The binder covered a largely hydrophobic surface on a YmaF family protein from Eubacteriales, made mostly of loops: a phenylalanine-rich stretch, the nearby N-terminus and a few charged residues at the rim. All structures and outcomes described here were computed, and none came from an experiment.

Target sequence: MVNHYHFYKFNSLTGEKHSHRLTGYTEYMFGIGLFHFHVYFGTTSFNGHYHIYSGITGLPIKTAHGHKHKIAGRLNMANSHCHYYENYTHENIECTGGKILKRVLS

Starting antibody Fv: VH: QVQLVQSGAEVKKPGSSVKVSCKASGGNFRYWLIHWVRQAPGQGLEWMGIIIPLNGEAYYNQRFKGRVTITADESTSTAYMELSSLRSEDTAVYYCARLPQYGGGEVDGDVWGQGTLVTVSS VL: DIVMTQTPLSLSVTPGQPASISCRSSQSLLDDDGTNQVHWYLQKPGQSPQLLIYEASNRASGVPDRFSGSGSGTDFTLKISRVEAEDVGVYYCMQTYSEQITFGQGTKLEIK

This is the structural model for those sequences.
């Protein structure tokens, strides 16, 4: 499997009557073939406050045009609470020697 | 500089269990895929399973039918493989390894433990 | 499980001569992005295995350029252009295409 990364964009699970948007790109892959994952981290959208998050993805889940990964975890505590999130990355974005972007970026 | 160091040889009776340890040093253990591979005397290599220490998820060779349990302890950078209901055919050298993998950039080369001989005899 | 079949199982080579080891898989190891999920290992006498080639054709760091890998799909070859005494041992192919990782039976290389 060519080295790659994933885009993600989704809202955390609703808690305390609000949610936060998680948006970003994962790091390049850790592992090889079917046994690989991605590290991710960032700061949520602001909704009166924000949360810092980090984690690793699940293993690849095959799709029609590539694969995606599950992203699940808990936002770091902020404003005396936290949120859970569970969603998926978009399909893989490959970097072939840093030259060719895959269809997912467009 | 990266190393995997395994626990010492063991002699076990049929029906008992063995737990082999595998301590990592010189790298970032939490991002390593740790495989377990065994080799019976005069035989080839047999994959037993894999663990992702960061999330504790393990995946197993179905031929062991739940006799193998692989765990990891990030705080000590140590992986463990436990094989239960031992039989004489489980006599083998047991290896832990980080097989070739991407490490967020380029491919990291493999790292193997020195092997642990487990002898199962009456 | 994907069966990995190596030929020959034993090989005796005069120093300085080439050697070739074949690995055939029971199904294609070419993934969706065009990489073959097969790797080659050498286990020298009394040692742990060591990586030679990853993803069919990439030499691991520190591996001499007399080692090369080729093939795609189901048929793969490891070649040693000029065998040296230090090349003795058992060579294995391994697939990571499936979650059930498997090795070939091994090919023992000896010096004639």
């Amino acid at each position: 499997m060519v080295n790659h990364y994933h885009f993600y964009k989704f809202n955390s699970l609703t808690g305390e009557k609000h949610s936060h948007r998680l948006t970003g790109y994962t790091e390049y892959m850790f592992g090889i073939g079917l046994f690989h994952f991605h590290v991710y981290f960032g700061t949520t959208s602001f909704n009166g406050h924000y949360h810092i998050y980090s984690g690793i993805t699940g293993l690849p889940i095959k799709t029609a045009h590539g694969h995606k990964h599950k992203i699940a975890g808990r936002l770091n505590m902020a404003n005396s609470h936290c949120h859970y999130y569970e969603n998926y990355t978009h399909e893989n974005i490959e970097c072939t020697g840093g030259k060719i972007l895959k269809r997912v970026l467009s | 500089q990266v190393q995997l160091v395994q626990s010492g040889a063991e002699v076990k009776k049929p029906g008992s269990s063995v737990k082999v340890s595998c301590k990592a040093s010189g790298g970032n253990f939490r991002y390593w895929l740790i495989h377990w591979v065994r080799q019976a005397p005069g035989q080839g290599l047999e994959w037993m399973g894999i663990i992702i220490p960061l999330n504790g998820e393990a995946y197993y060779n179905q031929r062991f039918k739940g006799r193998v349990t692989i765990t990891a302890d990030e705080s000590t950078s140590t992986a463990y493989m436990e094989l239960s209901s031992l039989r004489s055919e489980d006599t083998a050298v047991y290896y832990c390894a980080r097989l070739p993998q991407y490490g967020g950039g380029e491919v990291d080369g493999d790292v193997w433990g020195q092997g642990t001989l487990v002898t199962v005899s009456s | 499980d994907i069966v990995m079949t190596q030929t020959p199982l034993s090989l005796s080579v005069t120093p300085g001569q080439p050697a070739s080891i074949s690995c055939r898989s029971s199904q294609s190891l070419l993934d969706d992005d065009g990489t073959n999920q097969v790797h080659w290992y050498l286990q020298k006498p009394g040692q742990s295995p060591q990586l030679l080639i990853y993803e069919a054709s990439n030499r691991a760091s520190g591996v001499p350029d007399r080692f090369s890998g080729s093939g795609s799909g189901t048929d793969f070859t490891l070649k040693i252009s000029r065998v040296e005494a230090e090349d003795v041992g058992v060579y294995y192919c391994m697939q990571t295409y499936s979650e059930q990782i498997t090795f070939g039976q091994g090919t023992k290389l000896e010096i004639k």

Binder residues carry H: or L: for the heavy or light chain, and target residues have no prefix. Numbering runs sequentially along each chain and follows no antibody scheme. Each variant was built on and compared with the reference, the best design up to that point.

In the starting model, CDR-H2 lay against F35, F37, I56 and L59, CDR-H3 ran along the backbone from M29 to G31, and CDR-L1 met M1 and V2.

## Variant 1: charge reversal in CDR-L1

Binding-wise, the L:D33->K variant was predicted to be essentially unchanged. The aspartate had hydrogen-bonded to the V2 backbone while sitting close to the like charge of E94. Lysine formed a salt bridge with E94 and reached N92 but gave up that hydrogen bond, so gain and loss may have cancelled.

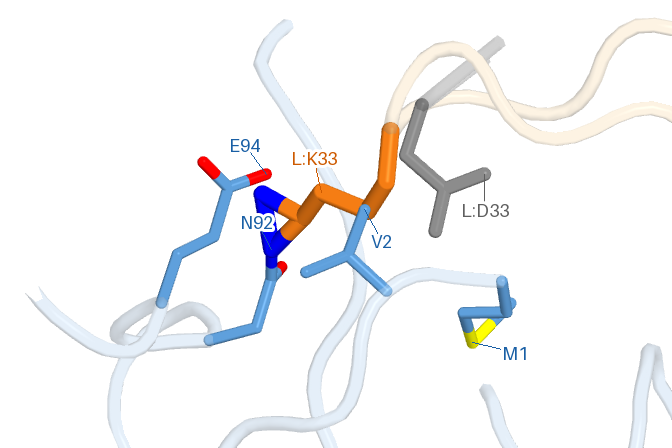
L:D33->K near M1, V2, N92 and E94, with the old side chain gray, the new one orange and target residues blue. These views use one predicted model apiece and draw its polar contacts as dashes; the text follows the consensus of the predictions, so the two can differ.

## Variant 2: longer acids in CDR-L1

Modelled binding strength for L:D31->E with L:D32->E seemed level with the reference. L:E31 lost the aspartate's hydrogen bond to the M1 backbone, while L:32 traded a glancing contact with K62 for equally faint ones around H65. That hydrogen bond appeared dispensable.

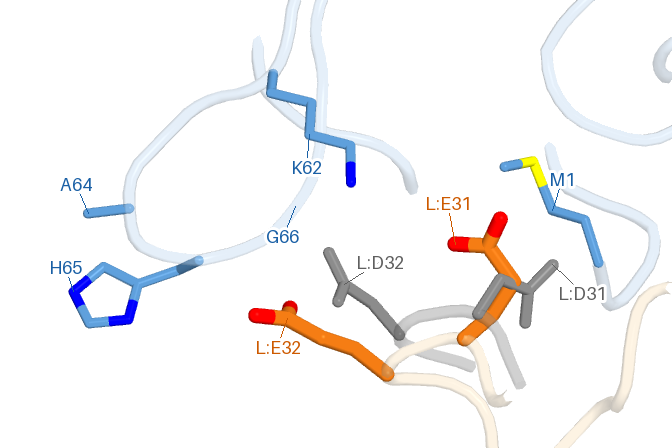
L:D31->E and L:D32->E with M1, K62, A64, H65 and G66.

## Variant 3: CDR-H3 and CDR-L1

For H:Y102->K with L:D32->N, the prediction was that binding held. Lysine gave up the ring's contacts with N3 and I32 but stayed against M29, kept the main-chain bond to G31 and added a bond to the M1 backbone. L:N32 remained peripheral. Elsewhere, bonds to N3 and M1 disappeared and one to K62 formed.

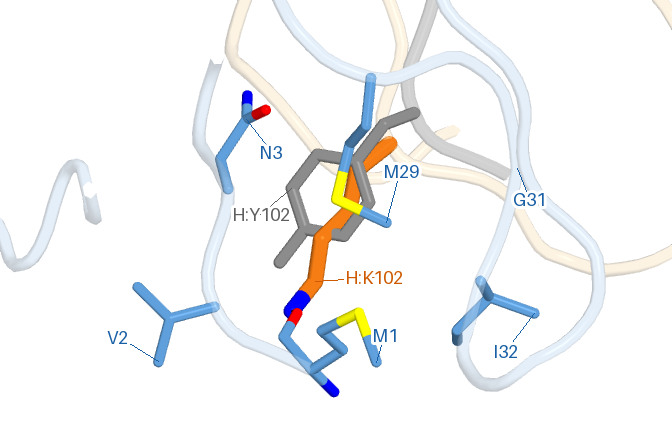
H:Y102->K among M1, N3, M29, G31 and I32.

## Variant 4: CDR-H2 and CDR-H3

In terms of computed binding, H:N55->V with H:Y102->M made little difference. Valine leaned on F37 where asparagine had met I56. Methionine retained N3, M29 and the main-chain bond to G31. Like the lysine result, this suggested that the backbone at H:102 mattered more than its ring.

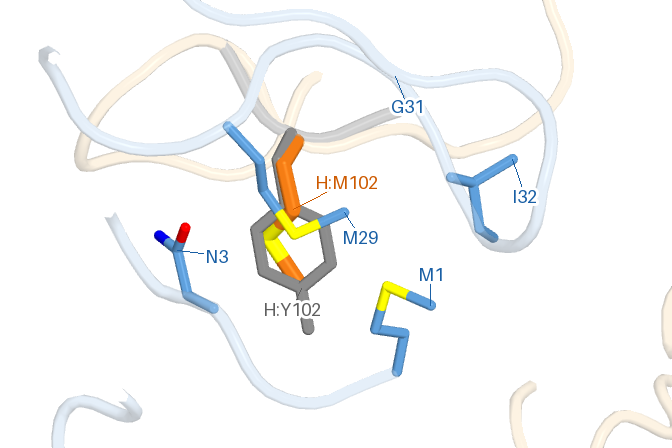
H:Y102->M beside N3, M29, G31 and I32.

## Variant 5: adjacent CDR-H3 glycines

Predicted binding strength for H:G103->W with H:G104->V was far lower than for the reference. H:G103 had skimmed M29 and F30, and H:G104 had paired with the M29 backbone. The variant could not be placed reliably on the target. Bulky side chains may have blocked the close approach or the loop shape that glycine allowed, though neither substitution was tested alone.

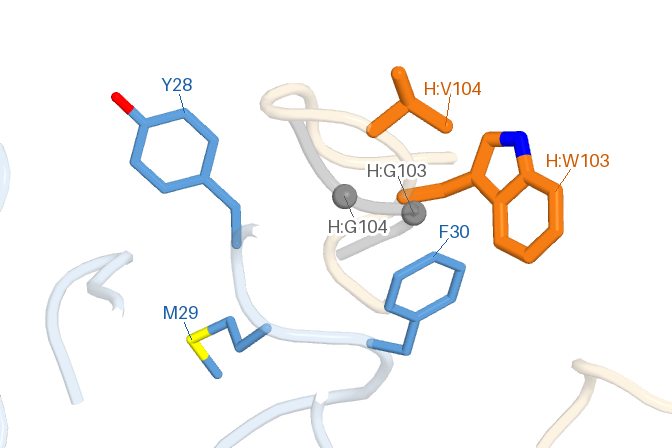
H:G103->W and H:G104->V with Y28, M29 and F30.

## Variant 6: an added methyl in CDR-L3

With L:S98->T, binding was expected to hold. Serine had only brushed L34 and F35, and threonine brushed L34 alone, as suits a position at the margin. The bond from L:D31 to M1 and the contact of L:E55 with I32 dropped out at no evident cost.

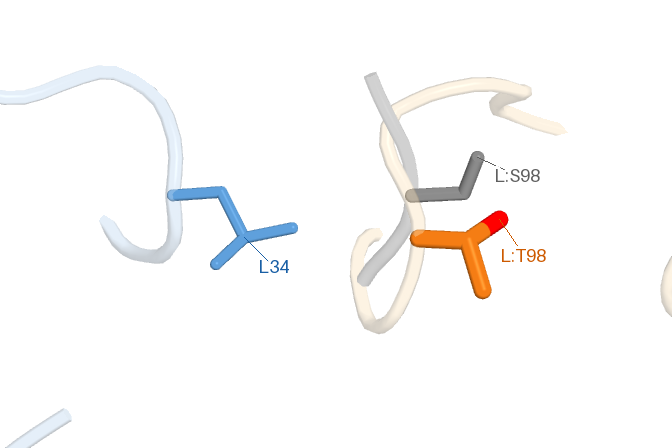
L:S98->T next to L34.

## Variant 7: the CDR-H2 isoleucines

Binding-wise, the variant carrying H:I50->M and H:I52->S was predicted to be severely impaired. H:I50 had rested on F35, and H:I52 on F37 and L59. No trustworthy binding mode emerged for their replacements. Serine is small and polar, and methionine more flexible than isoleucine, so either or both could have undone the fit against this greasy patch.

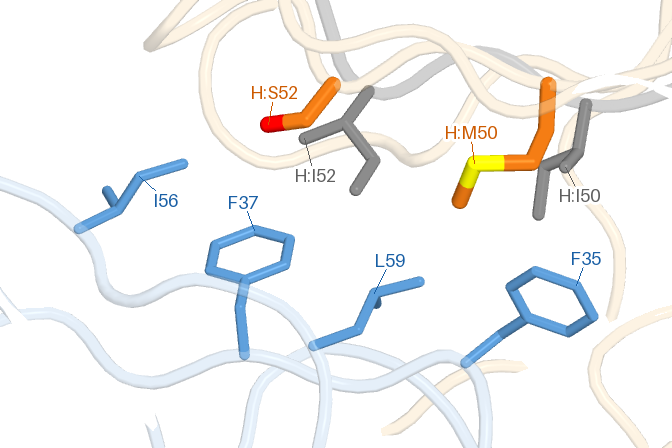
H:I50->M and H:I52->S with F35, F37, I56 and L59.

## Variant 8: CDR-H2 and CDR-L1

Computed affinity for H:N55->R with L:D32->G seemed on a par with the reference. Arginine kept the contact with I56, hydrogen-bonded to its backbone and extended along T57 and G58. Glycine lost the aspartate's faint touch on K62, and L:E99 came away from F35. The arginine's longer reach brought no net benefit in this pairing.

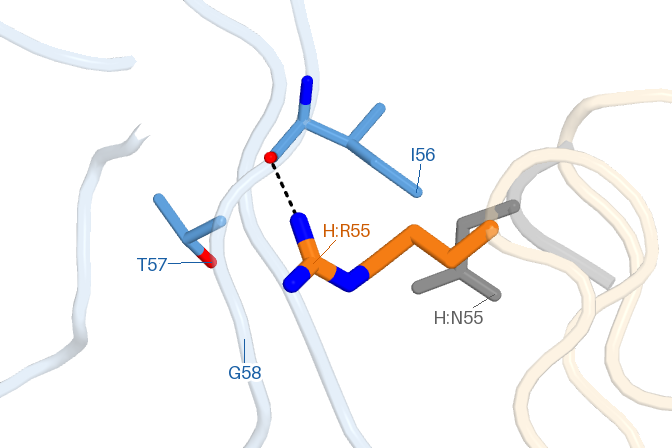
H:N55->R alongside I56, T57 and G58.

## Variant 9: CDR-H3 and CDR-L3

When H:Q101->Y was paired with L:T96->M, modelled binding stayed about where it was. Tyrosine added F30 to the existing G31 contact, and methionine settled against I32 and F35, where threonine had hardly reached the target. However, H:Y59 and L:E99 left F35 and H:L33 left G31, so the larger residues may simply have redistributed the packing.

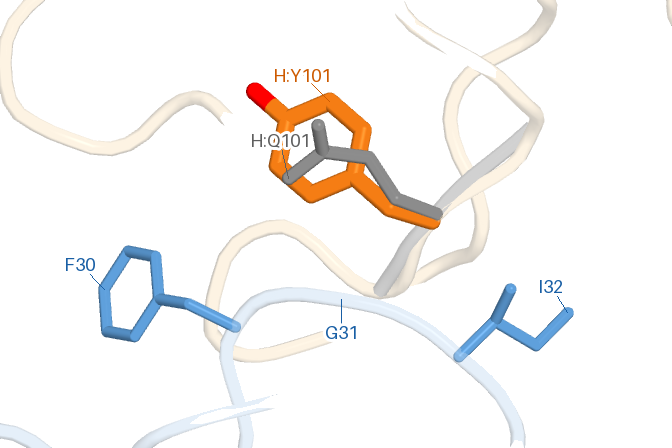
H:Q101->Y with F30, G31 and I32.

## Variant 10: an isomer swap in CDR-H2

As for binding, the H:L54->I variant was predicted to be improved, and it replaced the starting design as the reference. Leucine had lain against I56, whereas isoleucine engaged both I56 and F37. Branching nearer the backbone probably fitted the space between these hydrophobic residues better.

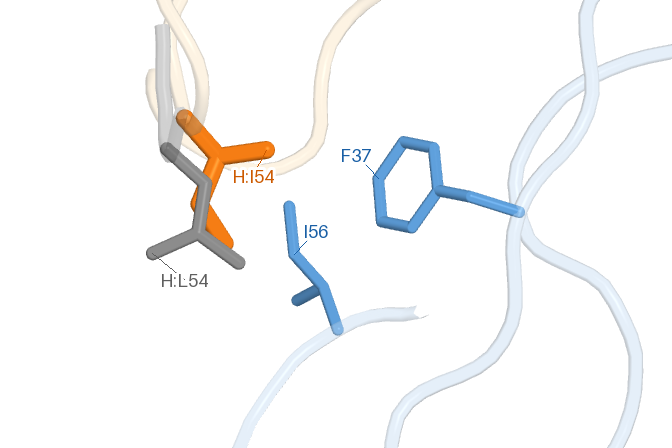
H:L54->I with F37 and I56.

## Variant 11: threonines in CDR-H3 and CDR-L1

Predicted binding strength for H:G103->T with L:D33->T was higher than for the reference, and both were carried forward. H:T103 packed against F30, which glycine had only grazed. L:T33 kept the hydrogen bond to the V2 backbone and lay against E94 without a repelling charge, a combination that plausibly suited the site. Nearby, L:D32 gained a bond to the H67 backbone, while L:T35 lost its bond to M1. The credit could not be divided between the threonines.

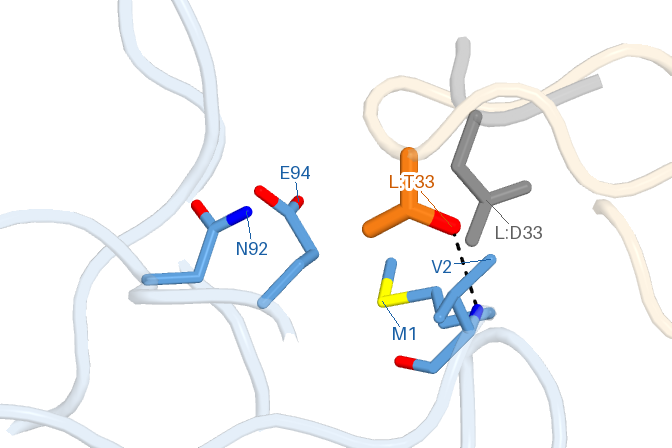
L:D33->T among M1, V2, N92 and E94.

## Variant 12: nonpolar residues in CDR-H3

The computed consequence of H:Y102->F with H:G105->M was that binding held, so the reference stayed. Phenylalanine lost I32 but preserved N3, M29 and the main-chain bond to G31. Methionine reached Y28, and the backbone bond to N3 passed from H:105 to H:G104, perhaps cushioning the change.

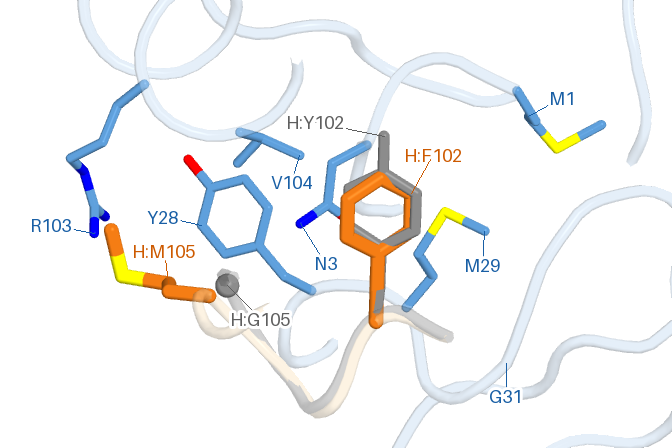
H:Y102->F and H:G105->M with N3, Y28, M29 and G31.

## Variant 13: CDR-H3 and CDR-L3

Binding-wise, H:V107->Y with L:Y97->E was modelled as an improvement and became the reference. H:Y107 just reached I32, where valine had made no lasting contact, and L:E97 skirted L34 and K62 as its predecessor had. These contacts did not explain the gain. It may have been indirect, since L:T35 and L:E55 both acquired bonds to the M1 backbone, although other contacts were lost.

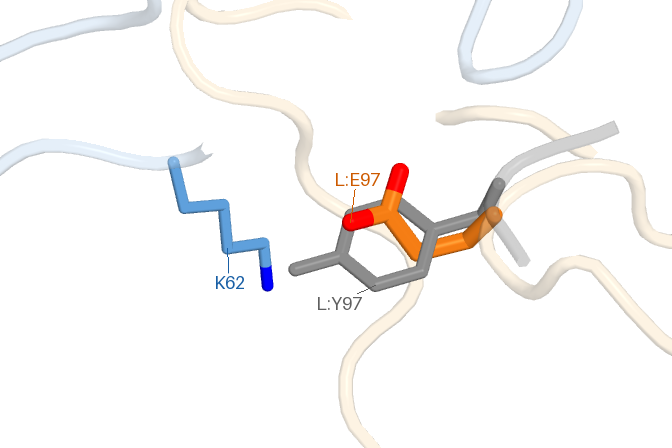
L:Y97->E near K62.

## Variant 14: CDR-H3 and CDR-L1

Expected binding strength for H:G105->D with L:T33->I was lower than for the reference, and neither was kept. Isoleucine retained E94 but lost the threonine's packing on M1 and V2 and its bond to the V2 backbone. L:T35 also lost its bond to M1. Aspartate lay against Y28, which glycine had barely reached, and L:E97 gained a salt bridge to K62. A looser hold on the N-terminus was a likely cause, but the new charge at H:105 could also have contributed.

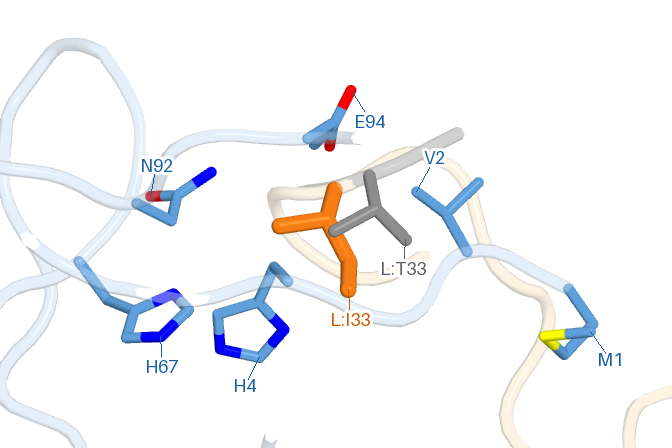
L:T33->I with M1, V2, N92 and E94.

## Variant 15: aliphatic residues in CDR-H3 and CDR-L1

For H:G105->L with L:T35->I, binding was predicted to hold, leaving the reference in place. Leucine rested on Y28, as methionine and aspartate had. L:I35 gave up the bond to the M1 backbone but packed against both M1 and V2, which may have compensated.

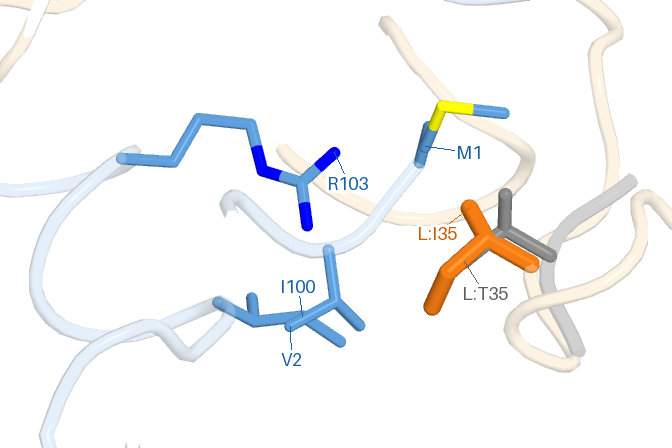
L:T35->I with M1, V2, I100 and R103.

## The resulting design

The best design overall was variant 13, carrying H:L54->I, H:G103->T, H:V107->Y, L:D33->T and L:Y97->E. It was predicted to bind far better than the start, with moderate confidence in the modelled interface.

Final sequence: VH: QVQLVQSGAEVKKPGSSVKVSCKASGGNFRYWLIHWVRQAPGQGLEWMGIIIPINGEAYYNQRFKGRVTITADESTSTAYMELSSLRSEDTAVYYCARLPQYTGGEYDGDVWGQGTLVTVSS VL: DIVMTQTPLSLSVTPGQPASISCRSSQSLLDDTGTNQVHWYLQKPGQSPQLLIYEASNRASGVPDRFSGSGSGTDFTLKISRVEAEDVGVYYCMQTESEQITFGQGTKLEIK

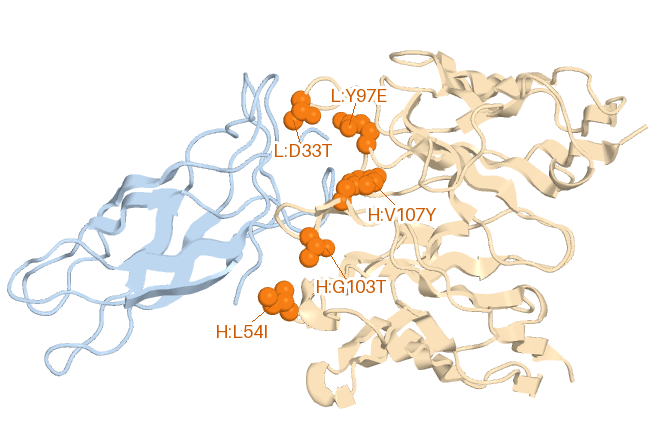
The whole final complex, with the target pale blue, the binder pale orange and side chains that differ from the start as orange spheres.

## What this target wants

The predictions favored branched hydrophobic residues over F35, F37 and I56, with isoleucine at H:50, H:52 and H:54. They also favored a CDR-H3 backbone able to pair with M29 and G31, with glycine retained at H:104 and a modest threonine at H:103 against F30. H:102 accepted aromatic or long flexible side chains, all of which kept its main-chain bond. At the target's N-terminus, the preferred designs had a small, neutral hydrogen-bonding residue at L:33, next to V2 and E94. H:Y107 and L:E97 were favored as a pair, for unclear reasons.

Extra contacts from H:55, H:101 or H:105 brought no predicted gain in the combinations tried. The changes to avoid, each seen only as a pair, were bulk at H:103 and H:104, methionine and serine at H:50 and H:52, and isoleucine at L:33 together with aspartate at H:105.